Researcher: The target is a DUF2188 domain-containing protein from Pseudomonadaceae.

Target sequence: MTLALKCIVKFDGAGFWTNTVKGKRASCTANDRTAAERLADRLFGEGKATVKQQSSEPGDRDKYIASRWLLTGEALLSGQEQSHA

Starting nanobody, numbered sequentially: QVQLVESGGGLVQAGGSLRLSCAVSGRTSSIYTVGWFRQAPGKEREFVATIMWSGGWILYADSVKGRFTISRDTAKNMVFLQMNSLKIEDTALYYCAVRLKDTTGRGTAPEYYAYWGQGTQVTVSS

Backbone model:
């Protein structure tokens, strides 16, 4: 069953961090796309999801939102959907 | 292994503008961010703004947001702080500082910055 989840990625001066989605979050010091990919892996299992950058929204810059993402994967058939903490 | 030299400080009336410069040299490939801090007499160093060296991502302290603009010129290894609408409380010694790529920890506290300039004085008068 295909599931689509949204996330945002923020720059905090020290790296790129996702918001919390279904109890999980991820980060990357180097770039925002990698942070989103790591979150997708944590939600759906490694390599089981795709990420698609979404349009920015008014006010994103003032809130330090670097990018917005749609994360798409198979939630119920993946044996790798548990957190990799 | 990174050297920083600030310039552009001076005396300016409230409401006025100044542009600070930070010349960056040495092992610039190790730099994650270059930031500006300030220290008024009797106070701790205070974060002002930071810019990611290789991506241009920016963060400001709430107290300067909308009035100050950080930027960089990668060809000249320079970082700038444009300060507009200056207030008396902006009076301080302004430092540029470097956070390295291998630094761990979140936030913008001064201890996360490995290299510092000598500072340039900004004095805002009424």
């Amino acid at each position: 069953m295909t599931l689509a989840l949204k996330c945002i990625v923020k720059f905090d001066g020290a790296g790129f961090w996702t918001n919390t989605v279904k109890g999980k979050r991820a980060s990357c010091t180097a770039n925002d796309r990698t942070a989103a990919e790591r979150l997708a892996d944590r939600l759906f299992g490694e390599g089981k999801a795709t990420v698609k950058q979404q349009s920015s929204e008014p006010g994103d810059r003032d809130k330090y939102i670097a990018s917005r993402w749609l994360l798409t994967g198979e939630a119920l058939l993946s044996g790798q959907e548990q957190s990799h903490a | 292994q990174v050297q920083l030299v600030e310039s552009g400080g001076g005396l300016v009336q409230a409401g006025g503008s100044l542009r600070l410069s930070c010349a960056v040299s040495g092992r610039t490939s190790s730099i994650y961010t270059v930031g500006w801090f300030r220290q008024a007499p009797g106070k701790e160093r205070e974060f002002v703004a930071t810019i990611m060296w290789s991506g241009g991502w920016i963060l400001y302290a709430d107290s300067v947001k909308g009035r100050f603009t950080i930027s960089r010129d990668t060809a000249k290894n320079m970082v700038f702080l444009q300060m507009n609408s200056l207030k008396i409380e902006d009076t301080a010694l302004y430092y540029c500082a470097v956070r390295l790529k291998d630094t761990t920890g979140r936030g913008t506290a001064p201890e996360y910055y490995a290299y510092w300039g000598q500072g340039t004085q900004v004095t805002v008068s009424s």

Modeller: All structures and binding outcomes here are computer predictions, not measurements.

Researcher: The first round changes the binder by Leu59Pro and Arg106Asp. Leu59 rests against target Tyr64, while Arg106 forms a salt bridge with target Asp12 and lies against Trp17, near Arg25. What happens?

Modeller: The pair is predicted to impair binding severely, with no reliable pose. Aspartate could repel target Asp12 and proline could distort CDR2, but their effects can't be separated.

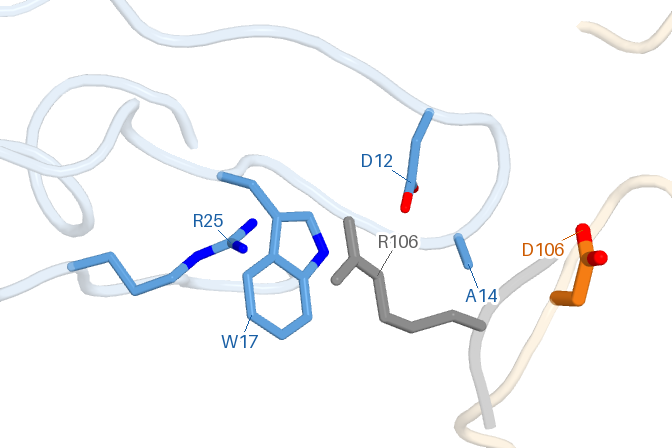
Arg106Asp overlaid on the reference pose near target Asp12, Trp17 and Arg25, with the old side chain gray, the new one orange and target residues blue. Here and below, any dashes link polar atoms that lie close in one sampled model; the discussion ignores those that don't recur across predictions.

Researcher: What about Thr33Lys in CDR1? The threonine only grazes target Phe11 and Gly13.

Modeller: Predicted binding is far weaker, and the binder finds no dependable placement. A long, charged side chain may not fit so close to the target's loop.

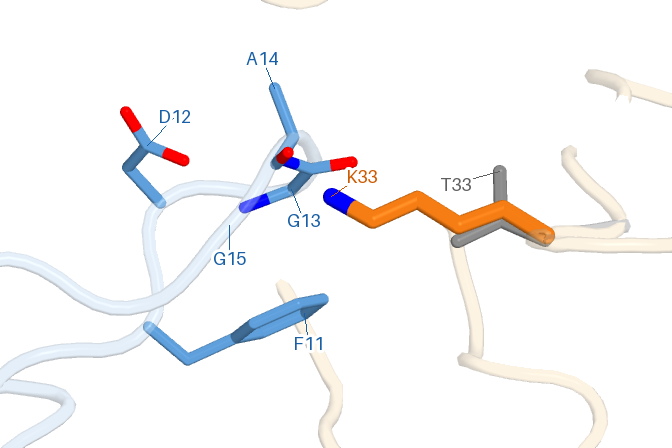
Thr33Lys overlaid on the reference pose, beside target Phe11 and Gly13.

Researcher: And Ile58Thr with Thr104Pro? Ile58 brushes target Phe11 and Tyr64, and Thr104 has no lasting contact.

Modeller: Predicted binding is essentially unchanged, so the starting design remains the reference. Thr58 brushes the same residues and Pro104 stays clear of the target, suggesting that both sites are peripheral.

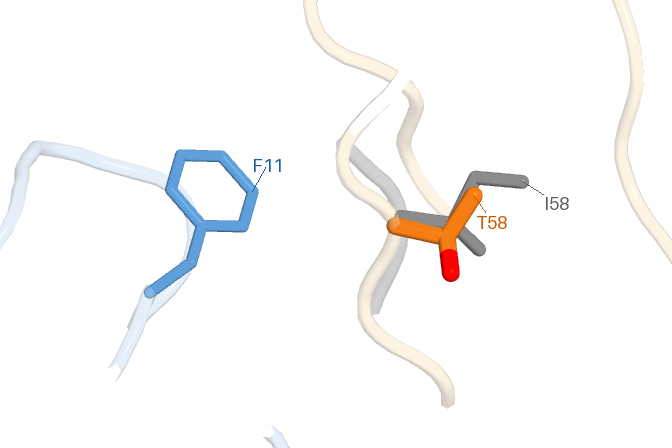
Ile58Thr beside target Phe11.

Researcher: Next is Leu59Tyr, replacing the CDR2 leucine that leans on target Tyr64.

Modeller: This is predicted to improve binding, and it becomes the reference. Tyrosine keeps target Tyr64 and also reaches Phe11, Asp12 and Gly13. Binder Thr50 and Thr108 now meet target Gly13, while binder Arg99 eases away from Ala14. The ring probably bridges a gap that leucine leaves open.

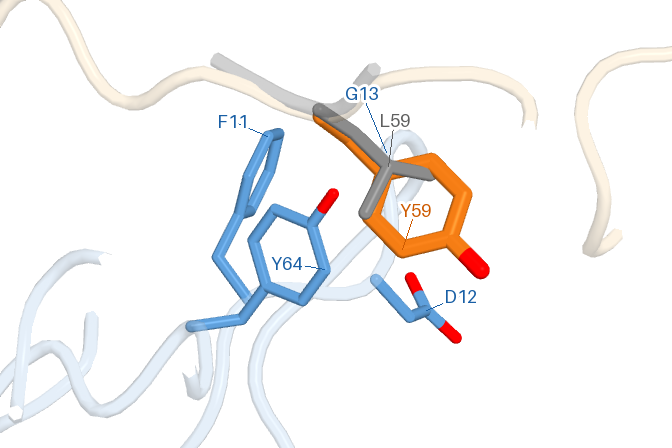
Leu59Tyr among target Phe11, Asp12, Gly13 and Tyr64.

Researcher: How does Tyr32Arg fare? This CDR1 tyrosine hydrogen-bonds to the backbone of target Ala14, Gly15 and Thr29, and presses against Ala14 and Thr29.

Modeller: The variant is predicted to bind more weakly. Arginine lies against target Thr29 and Ala30 but makes none of those hydrogen bonds, which likely accounts for the loss.

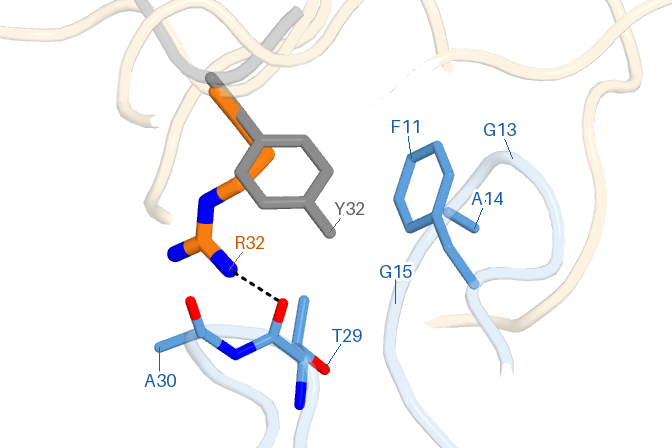
Tyr32Arg near target Ala14, Gly15, Thr29 and Ala30.

Researcher: Take Tyr32Ser with Tyr59Ile. One tyrosine bonds to the target's backbone, and the other spans target Phe11 to Gly13 and Tyr64.

Modeller: Together they are predicted to impair binding greatly, and no convincing complex forms. Both replacements probably lack the reach of the rings, though their shares are unclear.

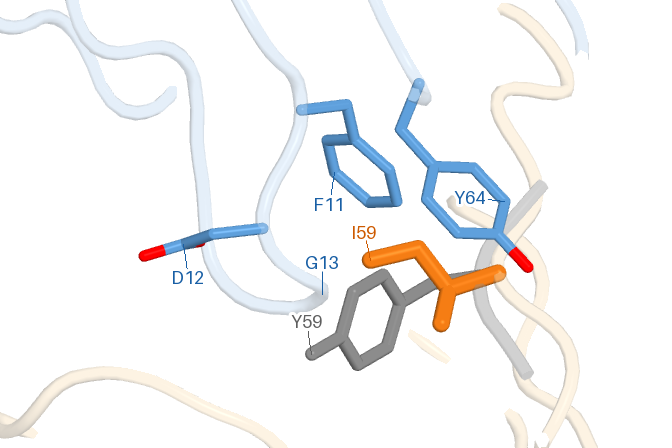
Tyr59Ile near target Phe11, Asp12, Gly13 and Tyr64.

Researcher: What of Tyr32Val with Trp57Leu? Alongside Tyr32's backbone bonds, this alters the CDR2 tryptophan lying on target Phe11, Phe16 and Ala66.

Modeller: Much weaker binding is predicted, without a settled pose. Valine's side chain cannot hydrogen-bond, and leucine offers that hydrophobic patch less surface; either could matter.

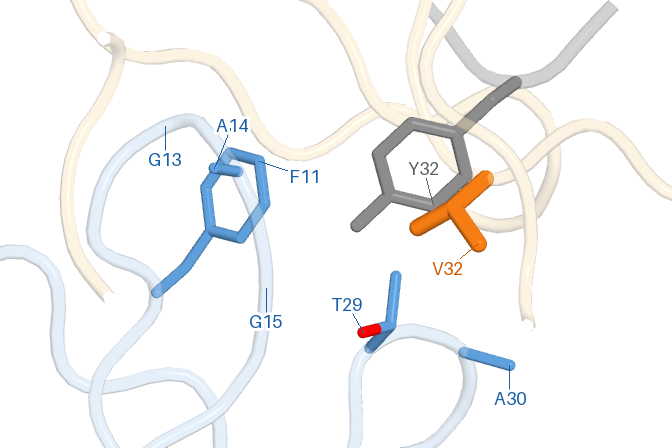
Tyr32Val near target Ala14, Gly15 and Thr29.

Researcher: Then Tyr32His with Arg99Leu? Tyr32 holds target Ala14, Gly15 and Thr29, whereas Arg99 in CDR3 just skims Ala14.

Modeller: This combination is also predicted to bind far more weakly, and its pose is uncertain. Histidine may be too short to stand in for tyrosine, but losing the arginine could contribute too.

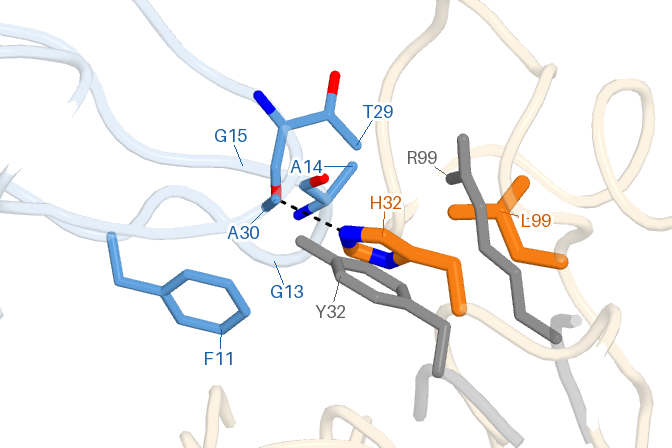
Tyr32His and Arg99Leu, with target Ala14, Gly15 and Thr29.

Researcher: Now Tyr59Arg and Arg106Leu. Both original residues contact target Asp12, the tyrosine by packing and the arginine through a salt bridge.

Modeller: Predicted binding falls sharply, leaving no trustworthy pose. Removing both a fitted ring and a charge pair is a plausible cause, and arginine at 59 apparently doesn't compensate.

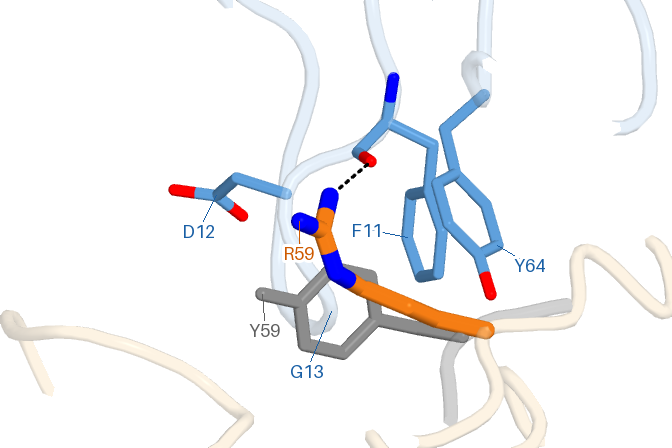
Tyr59Arg near target Phe11, Asp12, Gly13 and Tyr64.

Researcher: What does Thr104Pro do alone, at a CDR3 site with no stable hold on the target?

Modeller: It leaves predicted binding about the same and isn't kept. Proline makes no steady contact either, and the loop seems to tolerate its rigidity.

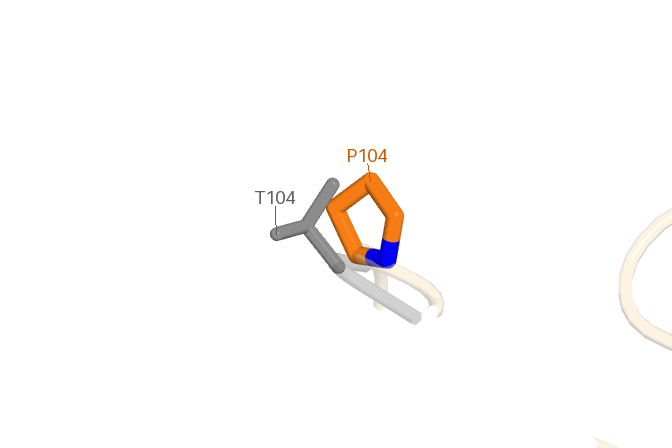
Thr104Pro, with no target residue close enough to show.

Researcher: And Arg99Met alone, given the arginine's faint contact with target Ala14?

Modeller: It is predicted to impair binding heavily, with no reliable placement. So light a contact doesn't explain that. Arg99 might support the shape of CDR3, but this is conjecture.

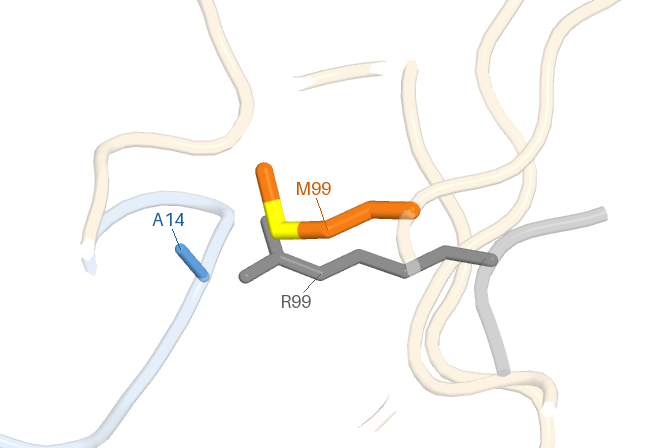
Arg99Met beside target Ala14.

Researcher: How about Tyr59Glu, where the ring touches target Phe11, Asp12, Gly13 and Tyr64?

Modeller: The reference is predicted to bind far more tightly than this variant, which has no clear pose. Glutamate gives up aromatic packing and would probably bring negative charge near target Asp12.

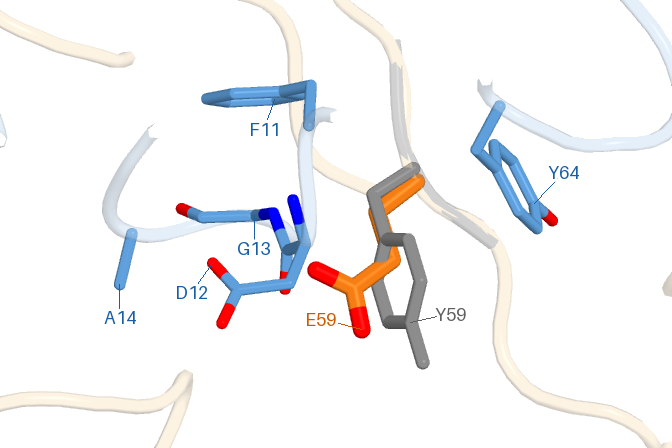
Tyr59Glu overlaid on the reference pose, near target Phe11, Asp12 and Tyr64.

Researcher: Consider Ile58Thr with Tyr59Met. Ile58 skims target Phe11 and Tyr64, while Tyr59 sits firmly against both, plus Asp12 and Gly13.

Modeller: A large loss of binding is predicted. Methionine retains target Asp12 and Tyr64 but not Phe11 or Gly13. Binder Thr50 also loses Gly13, while binder Arg99 regains Ala14. Thr58 keeps its light contacts, so the missing ring is the likelier cause, though it isn't isolated.

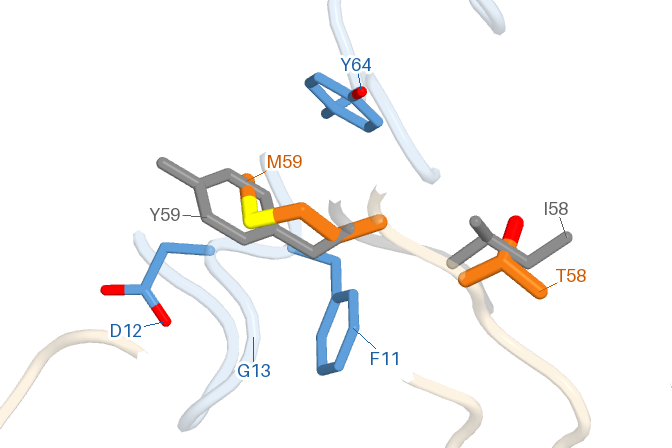
Tyr59Met and Ile58Thr, with target Phe11, Asp12, Gly13 and Tyr64.

Researcher: What about Ile58Thr with Ala109Gly? Ile58 has only those glancing contacts, and Ala109 in CDR3 has no persistent ones.

Modeller: This design is predicted to bind more tightly, so both changes enter the reference. Neither site gains a contact, although binder Lys65 now packs against target Asp62. Glycine might let CDR3 settle differently, but the contacts offer little explanation, and neither change can be credited alone.

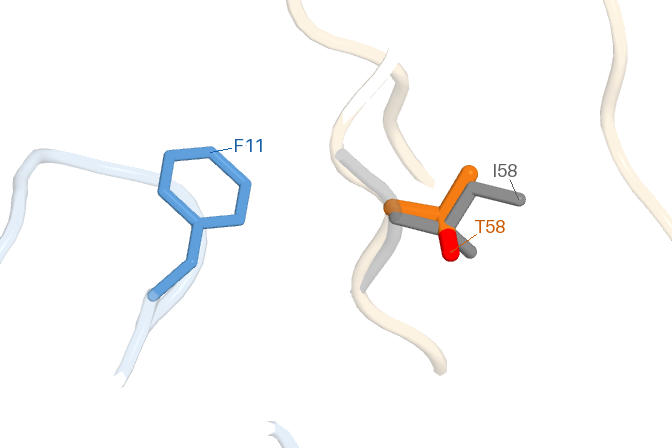
Ile58Thr next to target Phe11.

Researcher: Next come Trp57Tyr and Tyr59Leu. Trp57 covers target Phe11, Phe16 and Ala66, and Tyr59 links the target's Asp12 loop with Tyr64.

Modeller: The pair is predicted to impair binding. Tyr57 keeps the tryptophan's partners, but Leu59 holds only target Asp12 and Tyr64. Binder Thr50 and Thr108 lose target Gly13, although binder Tyr32 picks up Phe11. Undoing the earlier gain at 59 probably contributes, and the effect at 57 stays unresolved.

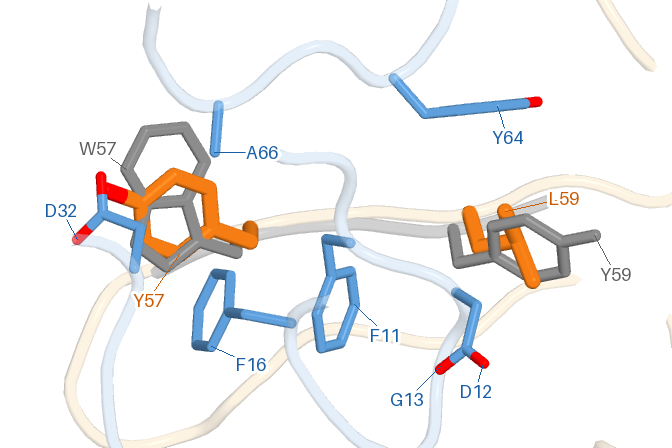
Trp57Tyr and Tyr59Leu, with target Phe11, Asp12, Phe16, Tyr64 and Ala66.

Researcher: And Tyr59Trp, at that same site between target Phe11, Asp12, Gly13 and Tyr64?

Modeller: Weaker binding is predicted. Tryptophan touches all the same residues, and binder Tyr60 adds packing against target Tyr64, so the contacts don't explain the decline. The bulkier ring may fit less comfortably, or tyrosine's hydroxyl may matter.

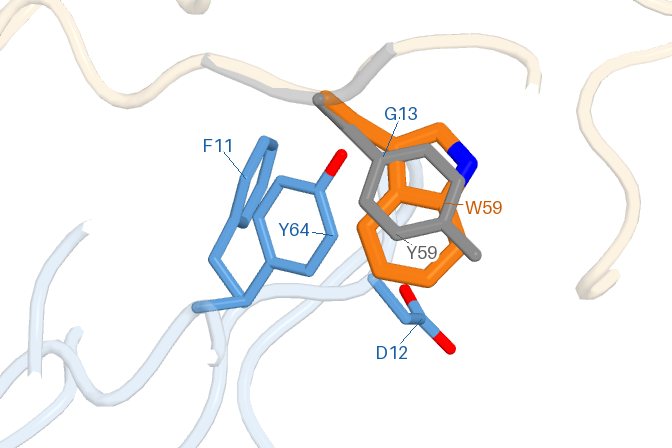
Tyr59Trp among target Phe11, Asp12, Gly13 and Tyr64.

Researcher: What does Tyr32Val do by itself, replacing the ring bonded to target Ala14, Gly15 and Thr29?

Modeller: It is predicted to impair binding greatly. Valine only grazes target Thr29 and the hydrogen bonds vanish, suggesting that this site needs both reach and a well-placed polar group.

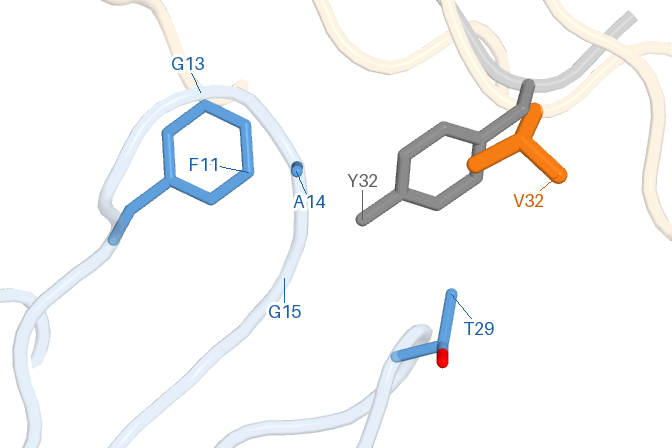
Tyr32Val near target Ala14, Gly15 and Thr29.

Researcher: How does Tyr59Asp fare, in place of the ring spanning target Asp12 and Tyr64?

Modeller: Binding is predicted to be much weaker, with no credible pose. Like glutamate, aspartate probably combines lost packing with repulsion from target Asp12.

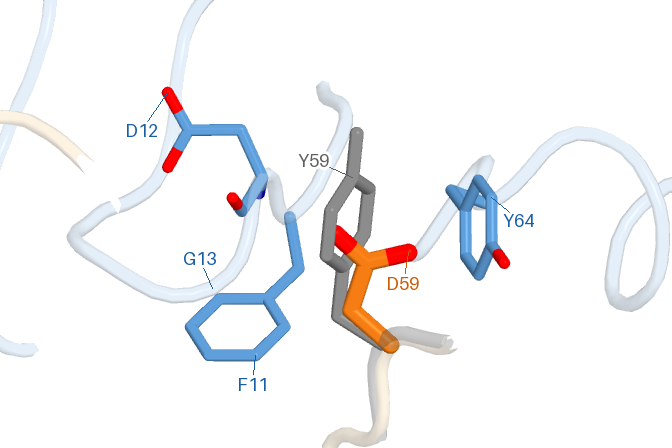
Tyr59Asp overlaid on the reference pose, near target Phe11, Asp12 and Tyr64.

Researcher: And Thr50Ser with Arg106Tyr? Thr50 sits against target Gly13. Arg106 pairs with target Asp12 and lies on Trp17, close to the like-charged Arg25.

Modeller: The variant is predicted to bind more weakly. Serine hardly reaches target Gly13. Tyr106 hydrogen-bonds to target Asp12 and Trp17 and packs against Ala14 and Trp17, but the salt bridge is gone. Either that loss or threonine's missing methyl group could be responsible.

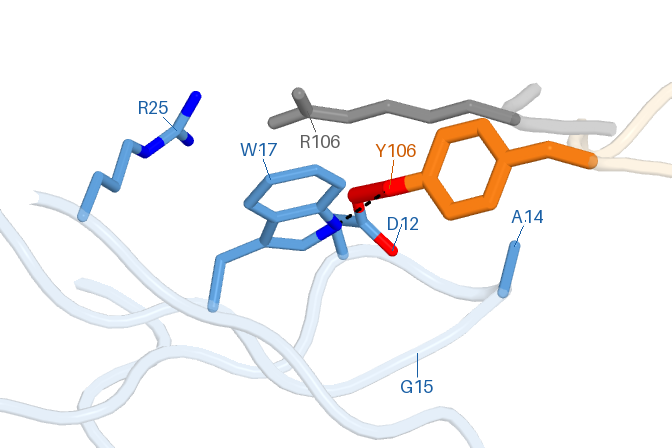
Arg106Tyr near target Asp12, Ala14, Trp17 and Arg25.

Researcher: Which design comes out best overall?

Modeller: The one carrying Ile58Thr, Leu59Tyr and Ala109Gly. It is predicted to bind far more tightly than the starting nanobody, with a confidently modelled interface.

Final sequence: QVQLVESGGGLVQAGGSLRLSCAVSGRTSSIYTVGWFRQAPGKEREFVATIMWSGGWTYYADSVKGRFTISRDTAKNMVFLQMNSLKIEDTALYYCAVRLKDTTGRGTGPEYYAYWGQGTQVTVSS

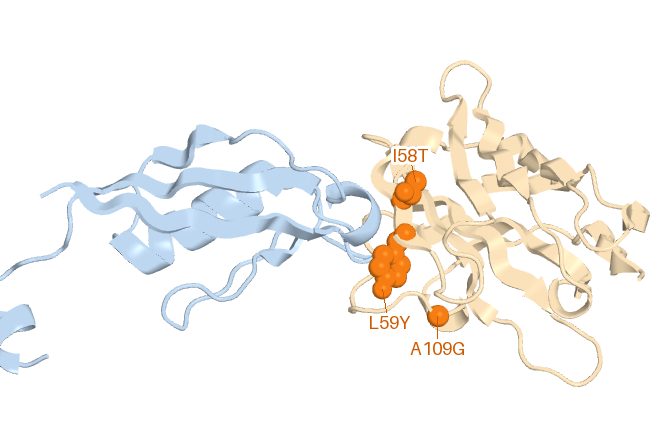
The whole final complex, with the target pale blue, the binder pale orange and side chains that differ from the start as orange spheres.

Researcher: What does this target want from a binder?

Modeller: The predictions favor aromatic side chains around the target's stretch from Phe11 to Trp17. Binder position 32 suits tyrosine, which hydrogen-bonds to the target's backbone. Position 59 also suits tyrosine, bridging that stretch and target Tyr64 better than leucine or tryptophan does. Binder Met52 and Trp57 supply hydrophobic cover for target Phe11 and Phe16, and binder Thr50 and Thr108 fit against Gly13.

Binder Arg106 supplies a positive partner for target Asp12, though its contribution is never isolated. In the binder's framework, Tyr60's backbone bonds to target Tyr64, and Lys65 holds target Asp62 and Tyr64. Thr58 and Gly109 are favored as a pair, while position 104 tolerates proline.

The predictions argue against acids at 59, valine or arginine at 32, lysine at 33 and methionine at 99. Those last two sites show that a residue with little target contact isn't necessarily free to change.